# Changing a minibinder against a bacterial DUF3090 family protein

The target was a bacterial DUF3090 family protein.

Target sequence: MAGPQNEFTQVTKFIPETFGEPGMRTFRINVDSASSTATIWLEKEQLRELSRAMQKLAEETSEVNEVISSPPTELEAAGLTTLDFKVERLAFGHNPETNMFIIDAHDLEDDFEAPTVRLWLTRTMINEFARTGLKIVNSGRPLCPLCEKPINSEGHYCVRKNGHRRVYPGEL

Starting binder sequence: NDFDANFQWVAIFKNVGKTMARYLKRKKKKIEAAKTQEELDALLAKIEAAREYFKKFPKFSAMFESVFNTLVEFINERRKELAQ

Predicted complex (target, then binder):
Amino acid sequence: MAGPQNEFTQVTKFIPETFGEPGMRTFRINVDSASSTATIWLEKEQLRELSRAMQKLAEETSEVNEVISSPPTELEAAGLTTLDFKVERLAFGHNPETNMFIIDAHDLEDDFEAPTVRLWLTRTMINEFARTGLKIVNSGRPLCPLCEKPINSEGHYCVRKNGHRRVYPGEL
Amino acid sequence: NDFDANFQWVAIFKNVGKTMARYLKRKKKKIEAAKTQEELDALLAKIEAAREYFKKFPKFSAMFESVFNTLVEFINERRKELAQ
Repeated sequence: MAGPQNEFTQVTKFIPETFGEPGMRTFRINVDSASSTATIWLEKEQLRELSRAMQKLAEETSEVNEVISSPPTELEAAGLTTLDFKVERLAFGHNPETNMFIIDAHDLEDDFEAPTVRLWLTRTMINEFARTGLKIVNSGRPLCPLCEKPINSEGHYCVRKNGHRRVYPGEL
Repeated sequence: NDFDANFQWVAIFKNVGKTMARYLKRKKKKIEAAKTQEELDALLAKIEAAREYFKKFPKFSAMFESVFNTLVEFINERRKELAQ
């Protein structure tokens, strides 16, 4: 596979965000790296899977923590790169030689050749992202304790309770 | 340069089936549009590079191999068409 179209090696901002009403929320990842930025739009379940993968891999590589993380030495482009795309596929991994974590994000034009952007991330960034990511995916509509379906602001008919009465978020 | 070590990688798709179907459709169109054996050689090299890359994501390996084998069949058929 060819090298990335864009490579962010000096990341200073790496956060998940959400907007909109419960049940209709959109999700994105904001990245700042040197003078470049990326807005990466994704689905709720992709953010959940990424965040869980980050927790798992950060834990599985915790013995590497005693090695100082070192990003690649190649120069990030000096120009102002601004990316804004919906991700089709993410790949997430760990480089044990540099002790850095890597995200390859592929947009809709994903031709399995070059990711739209490769991000180099520290363990601290991964841990903070995963914590925030899980918090925002789980902070939407509360789940009904009986049927595990989301409870929206106008209530929810729960087939396990009786199907005739809405369960409202405040009743949990 | 050395970040592709054999460490564990995780692939996260929106919909892996749709992603692979789109890839197959796009590559088939490029194969059908190829006018020289050299163009087909270049397409084959890219397809095989993708096959090698996806070996590090074993979860969907049967689906990946099926798609790549199908594309190689399309290339072989196009080679015959150009040789006539």

All structures and binding changes described here were predicted by a computational model, and none was measured.

## The binder's strand and the loop before it

The first mutant, I12D+Y53R, gave a large predicted loss. I12, on the binder's strand, had rested against target Q46, E49 and L50 while its backbone hydrogen-bonded to target L90, and Y53, in the second helix, had touched target M1. The mutant could not be placed reliably, so there were no new contacts to compare. An aspartate would probably sit badly between a leucine and a glutamate, although the arginine may have contributed too. The starting design remained the running best.

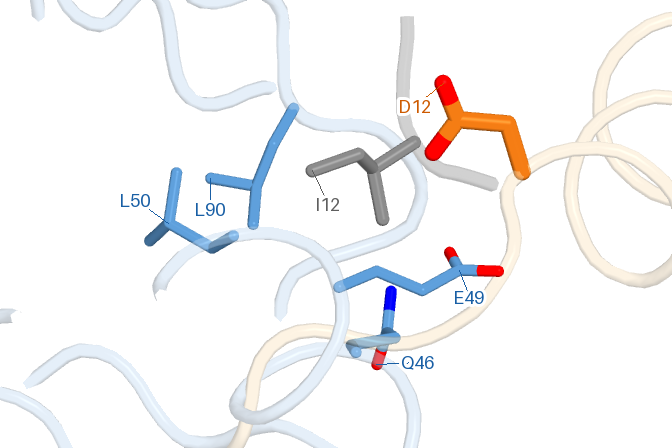
I12D laid onto the earlier pose beside target Q46, E49, L50 and L90, with the old side chain gray, the new one orange and the target's residues blue. In every panel, a dashed line is a polar contact in that particular model; a bond that most other predictions lack is treated as absent in the text.

F7Y+A11L was predicted to stabilize the complex. In the loop before the strand, F7 had lain against target L57 and H94, whereas the tyrosine lay along H94, N95 and P96. On the strand, A11 had hardly reached the target, and leucine extended onto its R89 and A91, the residues that binder F54 and F57 now released. The longer aliphatic side chain plausibly covered that surface better, but neither change was tested alone. Both were carried forward.

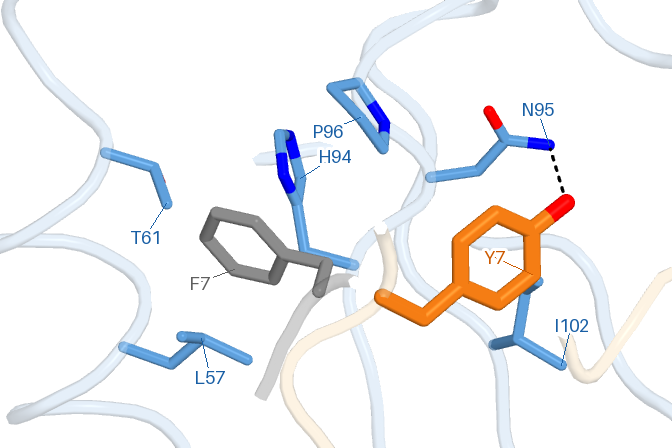
F7Y among target L57, H94, N95, P96 and I102.

## The helices and the target's acidic loop

With R26A+F54W came a predicted loss. R26, in the binder's first helix, had hydrogen-bonded to the backbone of target L108, E109 and D110 and formed a salt bridge with E109. Alanine kept none of this. In the second helix, tryptophan retained the contact of F54 with target F112 and added R89, while binder T19 and Y23 each lost a contact with the acidic loop. Removing the arginine seemed the simplest explanation, though the larger ring may also have crowded the helices.

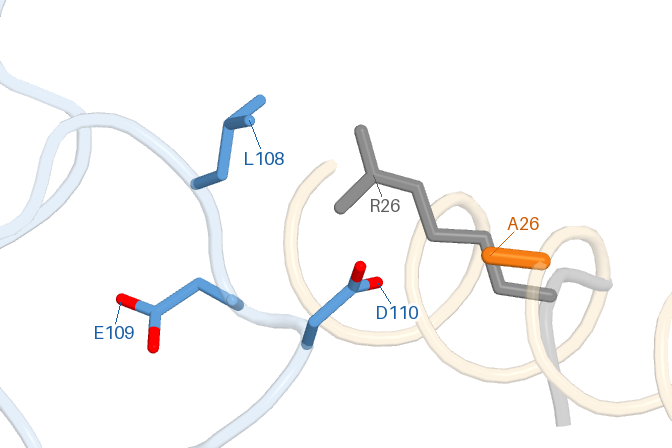
R26A beside target L108, E109 and D110.

R22K+Y23M, both in the first helix, was predicted to destabilize the complex. R22 had linked target E88 and the backbone of L108, and the lysine paired with E109 instead. Y23 had covered target D111 and F112, of which methionine kept only F112. Binder T19 also lost its packing against the target. Charge and hydrophobic character were broadly preserved, so the branched guanidinium or the flat ring may have mattered. Neither change was kept.

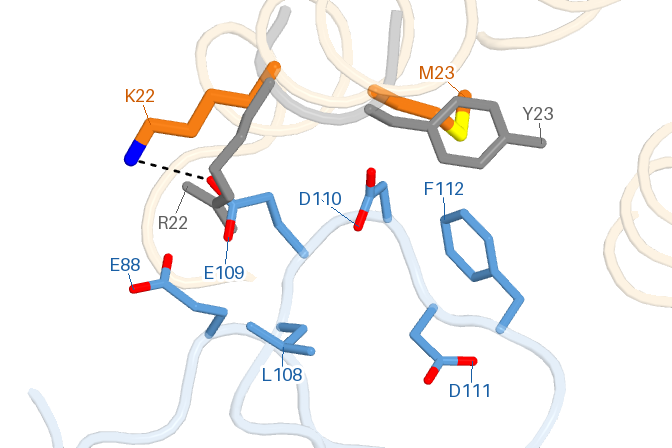
R22K+Y23M with target E88 and the loop from L108 to F112.

## Along the paired strands

For L11Y+K14R, the predicted loss was large. Tyrosine kept the contact of L11 with target A91 but gave up R89. Just past the strand, K14 had formed a salt bridge with target E43, and the arginine bridged to E88 instead while keeping the backbone hydrogen bond there. Binder Y7 also slipped off target P96. These modest rearrangements did not account well for the size of the loss.

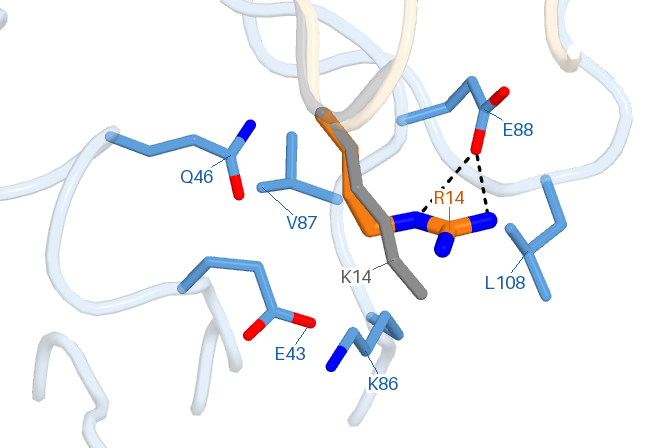
K14R among target E43, Q46, K86 and E88.

Y7F+V10D was predicted to destabilize the complex strongly. V10 had packed against A53 on a target helix, and aspartate lost that contact, retaining only the backbone hydrogen bond to target F92. Without its hydroxyl, binder residue 7 left target H94 and P96 and lay against N95 and I102. A carboxylate stripped of water in a nonpolar site was a likely cost, though it could not be separated from the change in the loop.

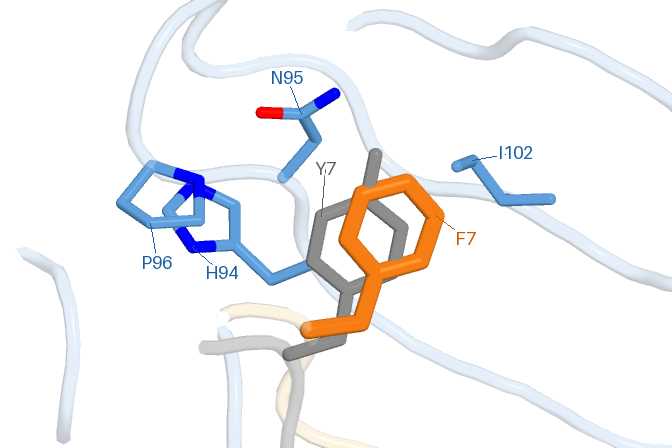
Y7F near target H94, N95, P96 and I102.

Q8T+V10F produced a predicted gain. Where the valine side chain had reached only target A53, phenylalanine spread across A53, K56, L57 and F92, with the backbone hydrogen bond intact. Binder Q8 had leaned on target L57, which the shorter threonine only grazed. The ring thus took over that nonpolar patch, but the threonine, a residue suited to extended backbones, may have helped in its own right. The running best now carried F7Y+Q8T+V10F+A11L.

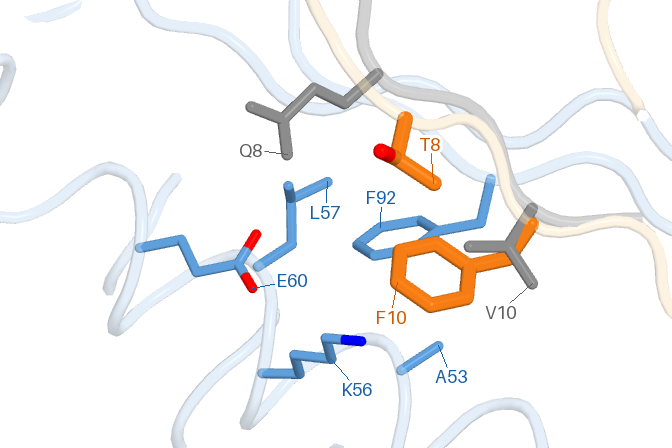
Q8T+V10F with target A53, K56, L57, E60 and F92.

## Around target E88 and R89

D2E+K14M left predicted binding essentially unchanged. Near the binder's N terminus, D2 had scarcely met the target, and glutamate reached its R118 to form a salt bridge. Methionine gave up the bridge from K14 to target E43, but it also removed a positive charge near K86 and packed more broadly, adding L42, Q46, K86 and V87. Its backbone stayed bonded to target E88. The trades may have cancelled, and the running best stood.

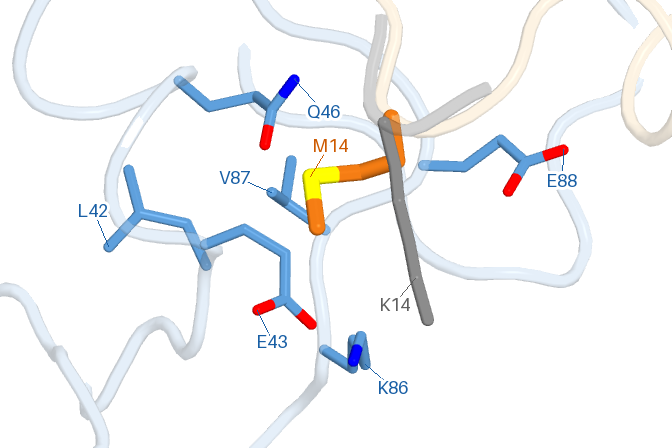
K14M among target L42, E43, Q46, K86, V87 and E88.

R26H+F54Y brought a large predicted loss. R26 had held the backbone of target L108 and lain against E109, whereas histidine merely brushed D111. Tyrosine kept target F112 and added packing on M1 and R89, with a hydrogen bond to the latter. Meanwhile binder R22 exchanged its salt bridge to target E88 for a bond to L108, and binder F68 left target F112. As with R26A+F54W, a shorter residue 26 came with a larger residue 54, so either could have been responsible.

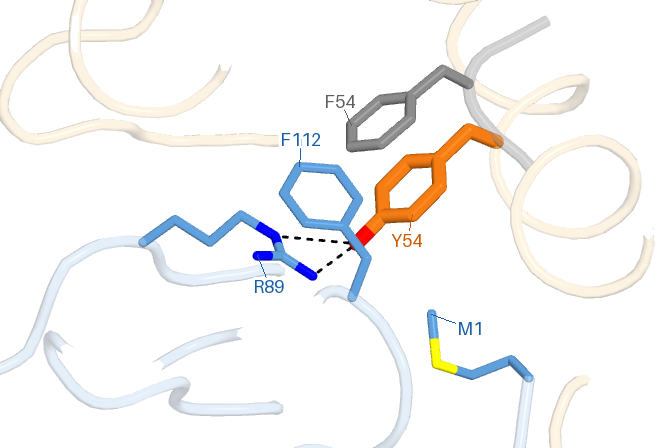
F54Y beside target M1, R89 and F112.

The mutant Y7R+F13N was predicted to be much less stable in complex than the running best. Y7 had rested on target P96 and F13, on the strand, against target R89, and both replacements made only glancing contact. Binder K14 lost its backbone hydrogen bond to target E88, and binder K46 its salt bridge to E113. The aromatic residues may have been steadying the two ends of the strand, a job to which flexible or small polar side chains are less suited.

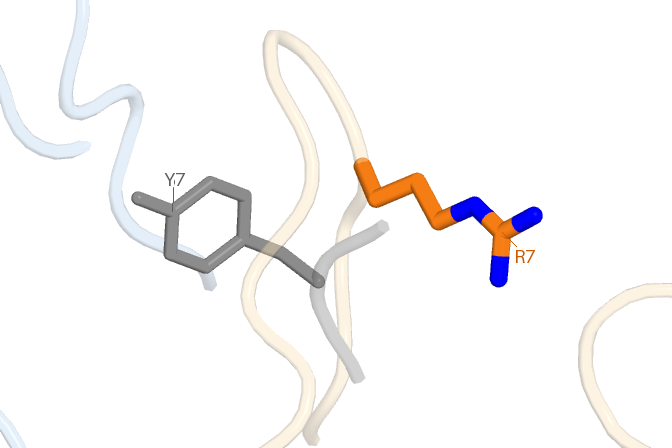
Y7R with the old binder laid onto the new pose and no target residue near enough to be drawn.

K14N+F64Y made no appreciable predicted difference and was not kept. Asparagine lost the salt bridge to target E43 and touched Q46 instead, again preserving the backbone bond to E88. In the binder's third helix, F64 had only skimmed target F112, and tyrosine found no lasting contact. Together with K14M, this suggested that the backbone at position 14 counted for more than its charge.

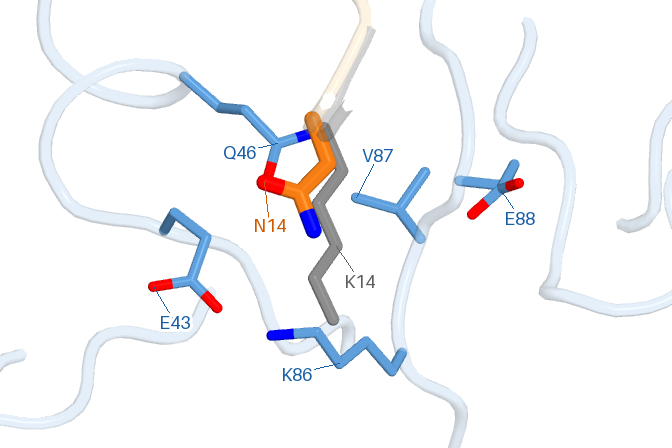
K14N near target E43, Q46, K86 and E88.

## Strand pairing and the helical face

F10V+F54L yielded a predicted gain. The restored valine gave up target A53, K56 and L57 but stayed on F92, and leucine sat on target F112 as F54 had. The start of the strand rearranged: binder W9 moved from target A91, F92 and G93 onto L57, binder T8 settled on A91, and binder Y7 gained a backbone hydrogen bond to H94.

Since phenylalanine at position 10 had itself arrived in a predicted gain, there was no simple size rule there. Valine may have made room for W9 in this context, or leucine may have fitted better beside target F112. Both changes entered the running best.

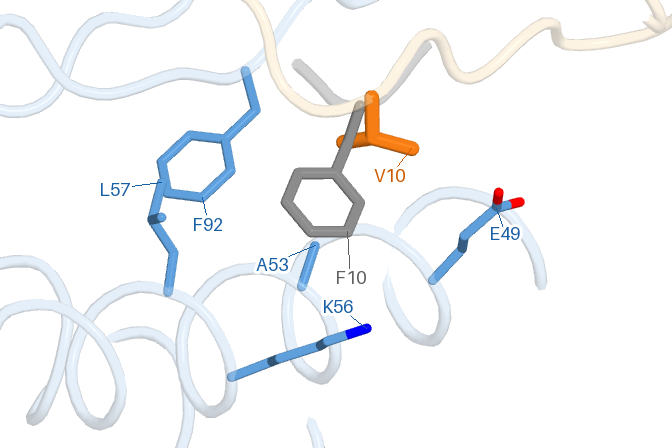
F10V with target E49, A53, K56, L57 and F92.

W9H+K46Y was predicted to destabilize the complex. Histidine kept both the contact of W9 with target L57 and its backbone bond to F92, though with a smaller, more polar ring. K46, in the binder's second helix, had formed a salt bridge with target E113, against which tyrosine could only pack. Binder R26 also lost its bond to target L108. The missing charge, the reduced nonpolar surface or both could have explained the result.

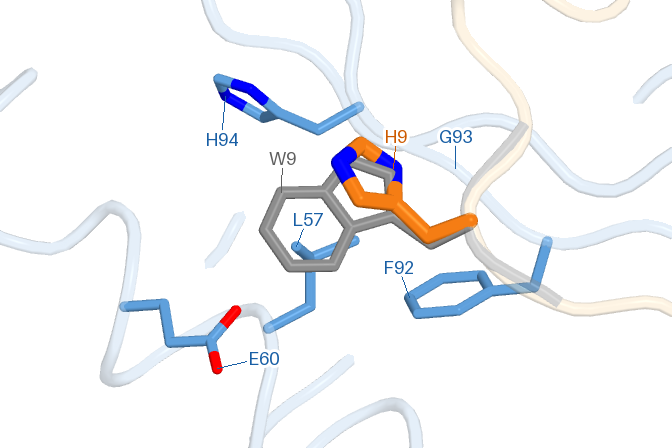
W9H beside target L57, E60, F92, G93 and H94.

N1E+K46N led to a predicted loss. The binder's first residue was only marginally in touch with target M1 before and after. At position 46, asparagine replaced the salt bridge to target E113 with a hydrogen bond. The strand's entry also shifted, with binder T8 taking over from Y7 in pairing with target H94, and W9 leaving target L57. Both mutants that removed K46 had fared worse, which pointed to its charge without isolating it.

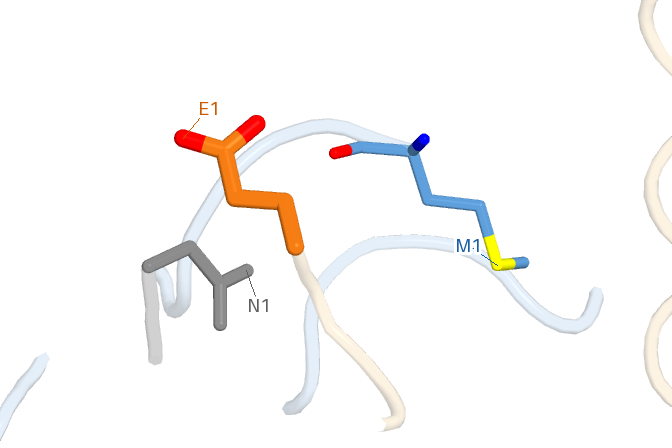
N1E near target M1, with the old binder laid onto the new pose.

In L11K+K27G, the predicted loss was severe. L11 had covered target A91, and K27, in the first helix, had paired with target D111. No dependable arrangement emerged for the mutant, so only the old contacts offered clues. Lysine would have brought charge to a nonpolar contact near target R89, while glycine would have removed a salt bridge and perhaps loosened the helix.

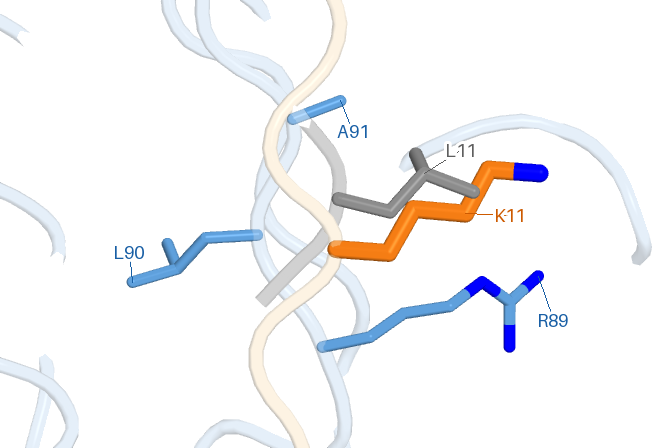
L11K with target R89, L90 and A91.

Y7F+T19I was predicted to destabilize the complex greatly. Phenylalanine lost the backbone bond to target H94 and the contact with P96, lying instead across G93, H94, N95, I102 and W120. In the first helix, T19 had hydrogen-bonded to target E88, and isoleucine offered that carboxylate only hydrocarbon. The whole binder shifted, and its W9 lost both target L57 and the backbone bond to F92. Broader packing apparently did not make up for the disturbed hydrogen bonding.

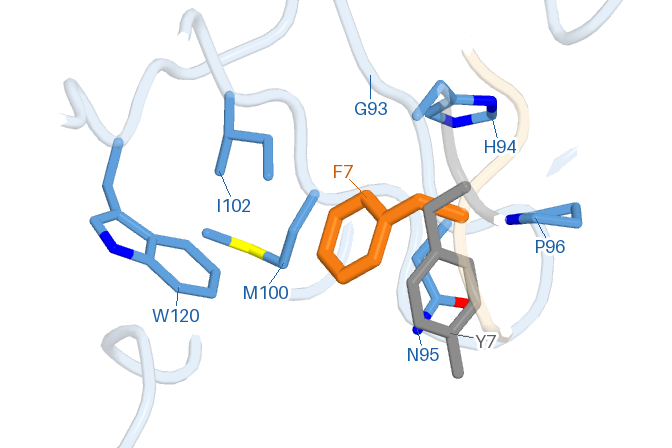
Y7F among target G93, H94, N95, P96, I102 and W120.

From Y7T+A50W came a predicted loss. Threonine packed against target G93 and H94 and hydrogen-bonded to N95, but no longer reached P96. In the second helix, tryptophan kept the contact of A50 with target F112 and added R89. The binder's opening loop gained hydrogen bonds, yet W9 again lost target L57 and its backbone bond to F92. That rearrangement may have been the cost, as may the added bulk at position 50.

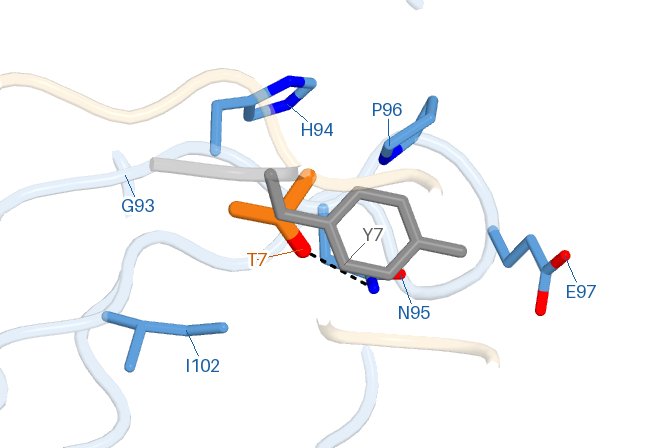
Y7T beside target G93, H94, N95, P96 and E97.

I12L+K18I resulted in a large predicted loss. Leucine lost the packing of I12 against target Q46, E49 and L50, along with the backbone bond to L90, and only grazed E88 and R89. Further along, binder V10 stopped packing on target F92 and Y7 lost its bond to H94. K18, in the first helix, had hardly engaged the target, and its replacement made no stable contact. Position 12 was therefore the likelier cause, perhaps because beta-branched isoleucine favors a strand and fits this site in a way its isomer does not.

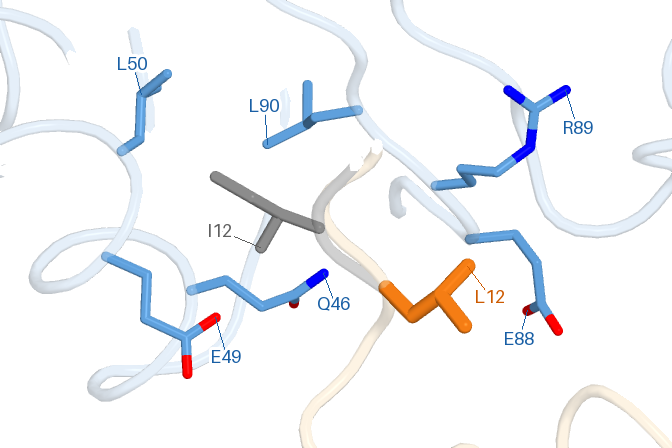
I12L with target Q46, E49, L50, E88, R89 and L90.

## The whole interface

The best design overall came from the F10V+F54L mutant. It differed from the start by F7Y+Q8T+A11L+F54L, position 10 having returned to valine, and it showed a large predicted gain over the start with a confidently modelled interface.

Final binder sequence: NDFDANYTWVLIFKNVGKTMARYLKRKKKKIEAAKTQEELDALLAKIEAAREYLKKFPKFSAMFESVFNTLVEFINERRKELAQ

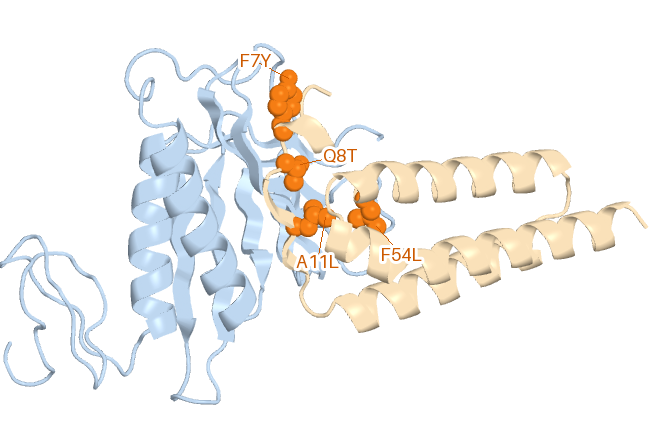
The final complex, with the target pale blue, the binder pale orange and the side chains that differ from the start as orange spheres.

The predictions favored a binder that paired its backbone with target E88, L90, F92 and H94 and supported that pairing with mostly nonpolar side chains. Because changes always came in pairs, the preferences at single positions remained inferences. On the binder, they were tyrosine at 7 against target N95 and P96, threonine at 8 and leucine at 11 over A91, and tryptophan at 9 on L57. Binder position 10 accepted valine or phenylalanine, while 12 did best with isoleucine against target Q46, E49 and L50, and 13 with phenylalanine against R89. Binder position 14 tolerated methionine or asparagine, both of which kept its backbone bond.

On the helices, the predictions favored positive charges and hydrogen-bond donors facing the target's acids: binder T19 and R22 at target E88, R26 along the backbone from L108 to D110, K27 at D111 and K46 at E113. Target F112 was best surrounded by binder Y23, A50, Y53, L54 and F64, together with F13 from the strand.

They disfavored mutants that put charge at binder positions 10 to 12, replaced I12 even with leucine, removed Y7, stripped the basic residues facing the acidic loop, or enlarged positions 50 and 54. Extra packing did not by itself bring a predicted gain, particularly when the strand pairing or the helices' polar contacts were disturbed.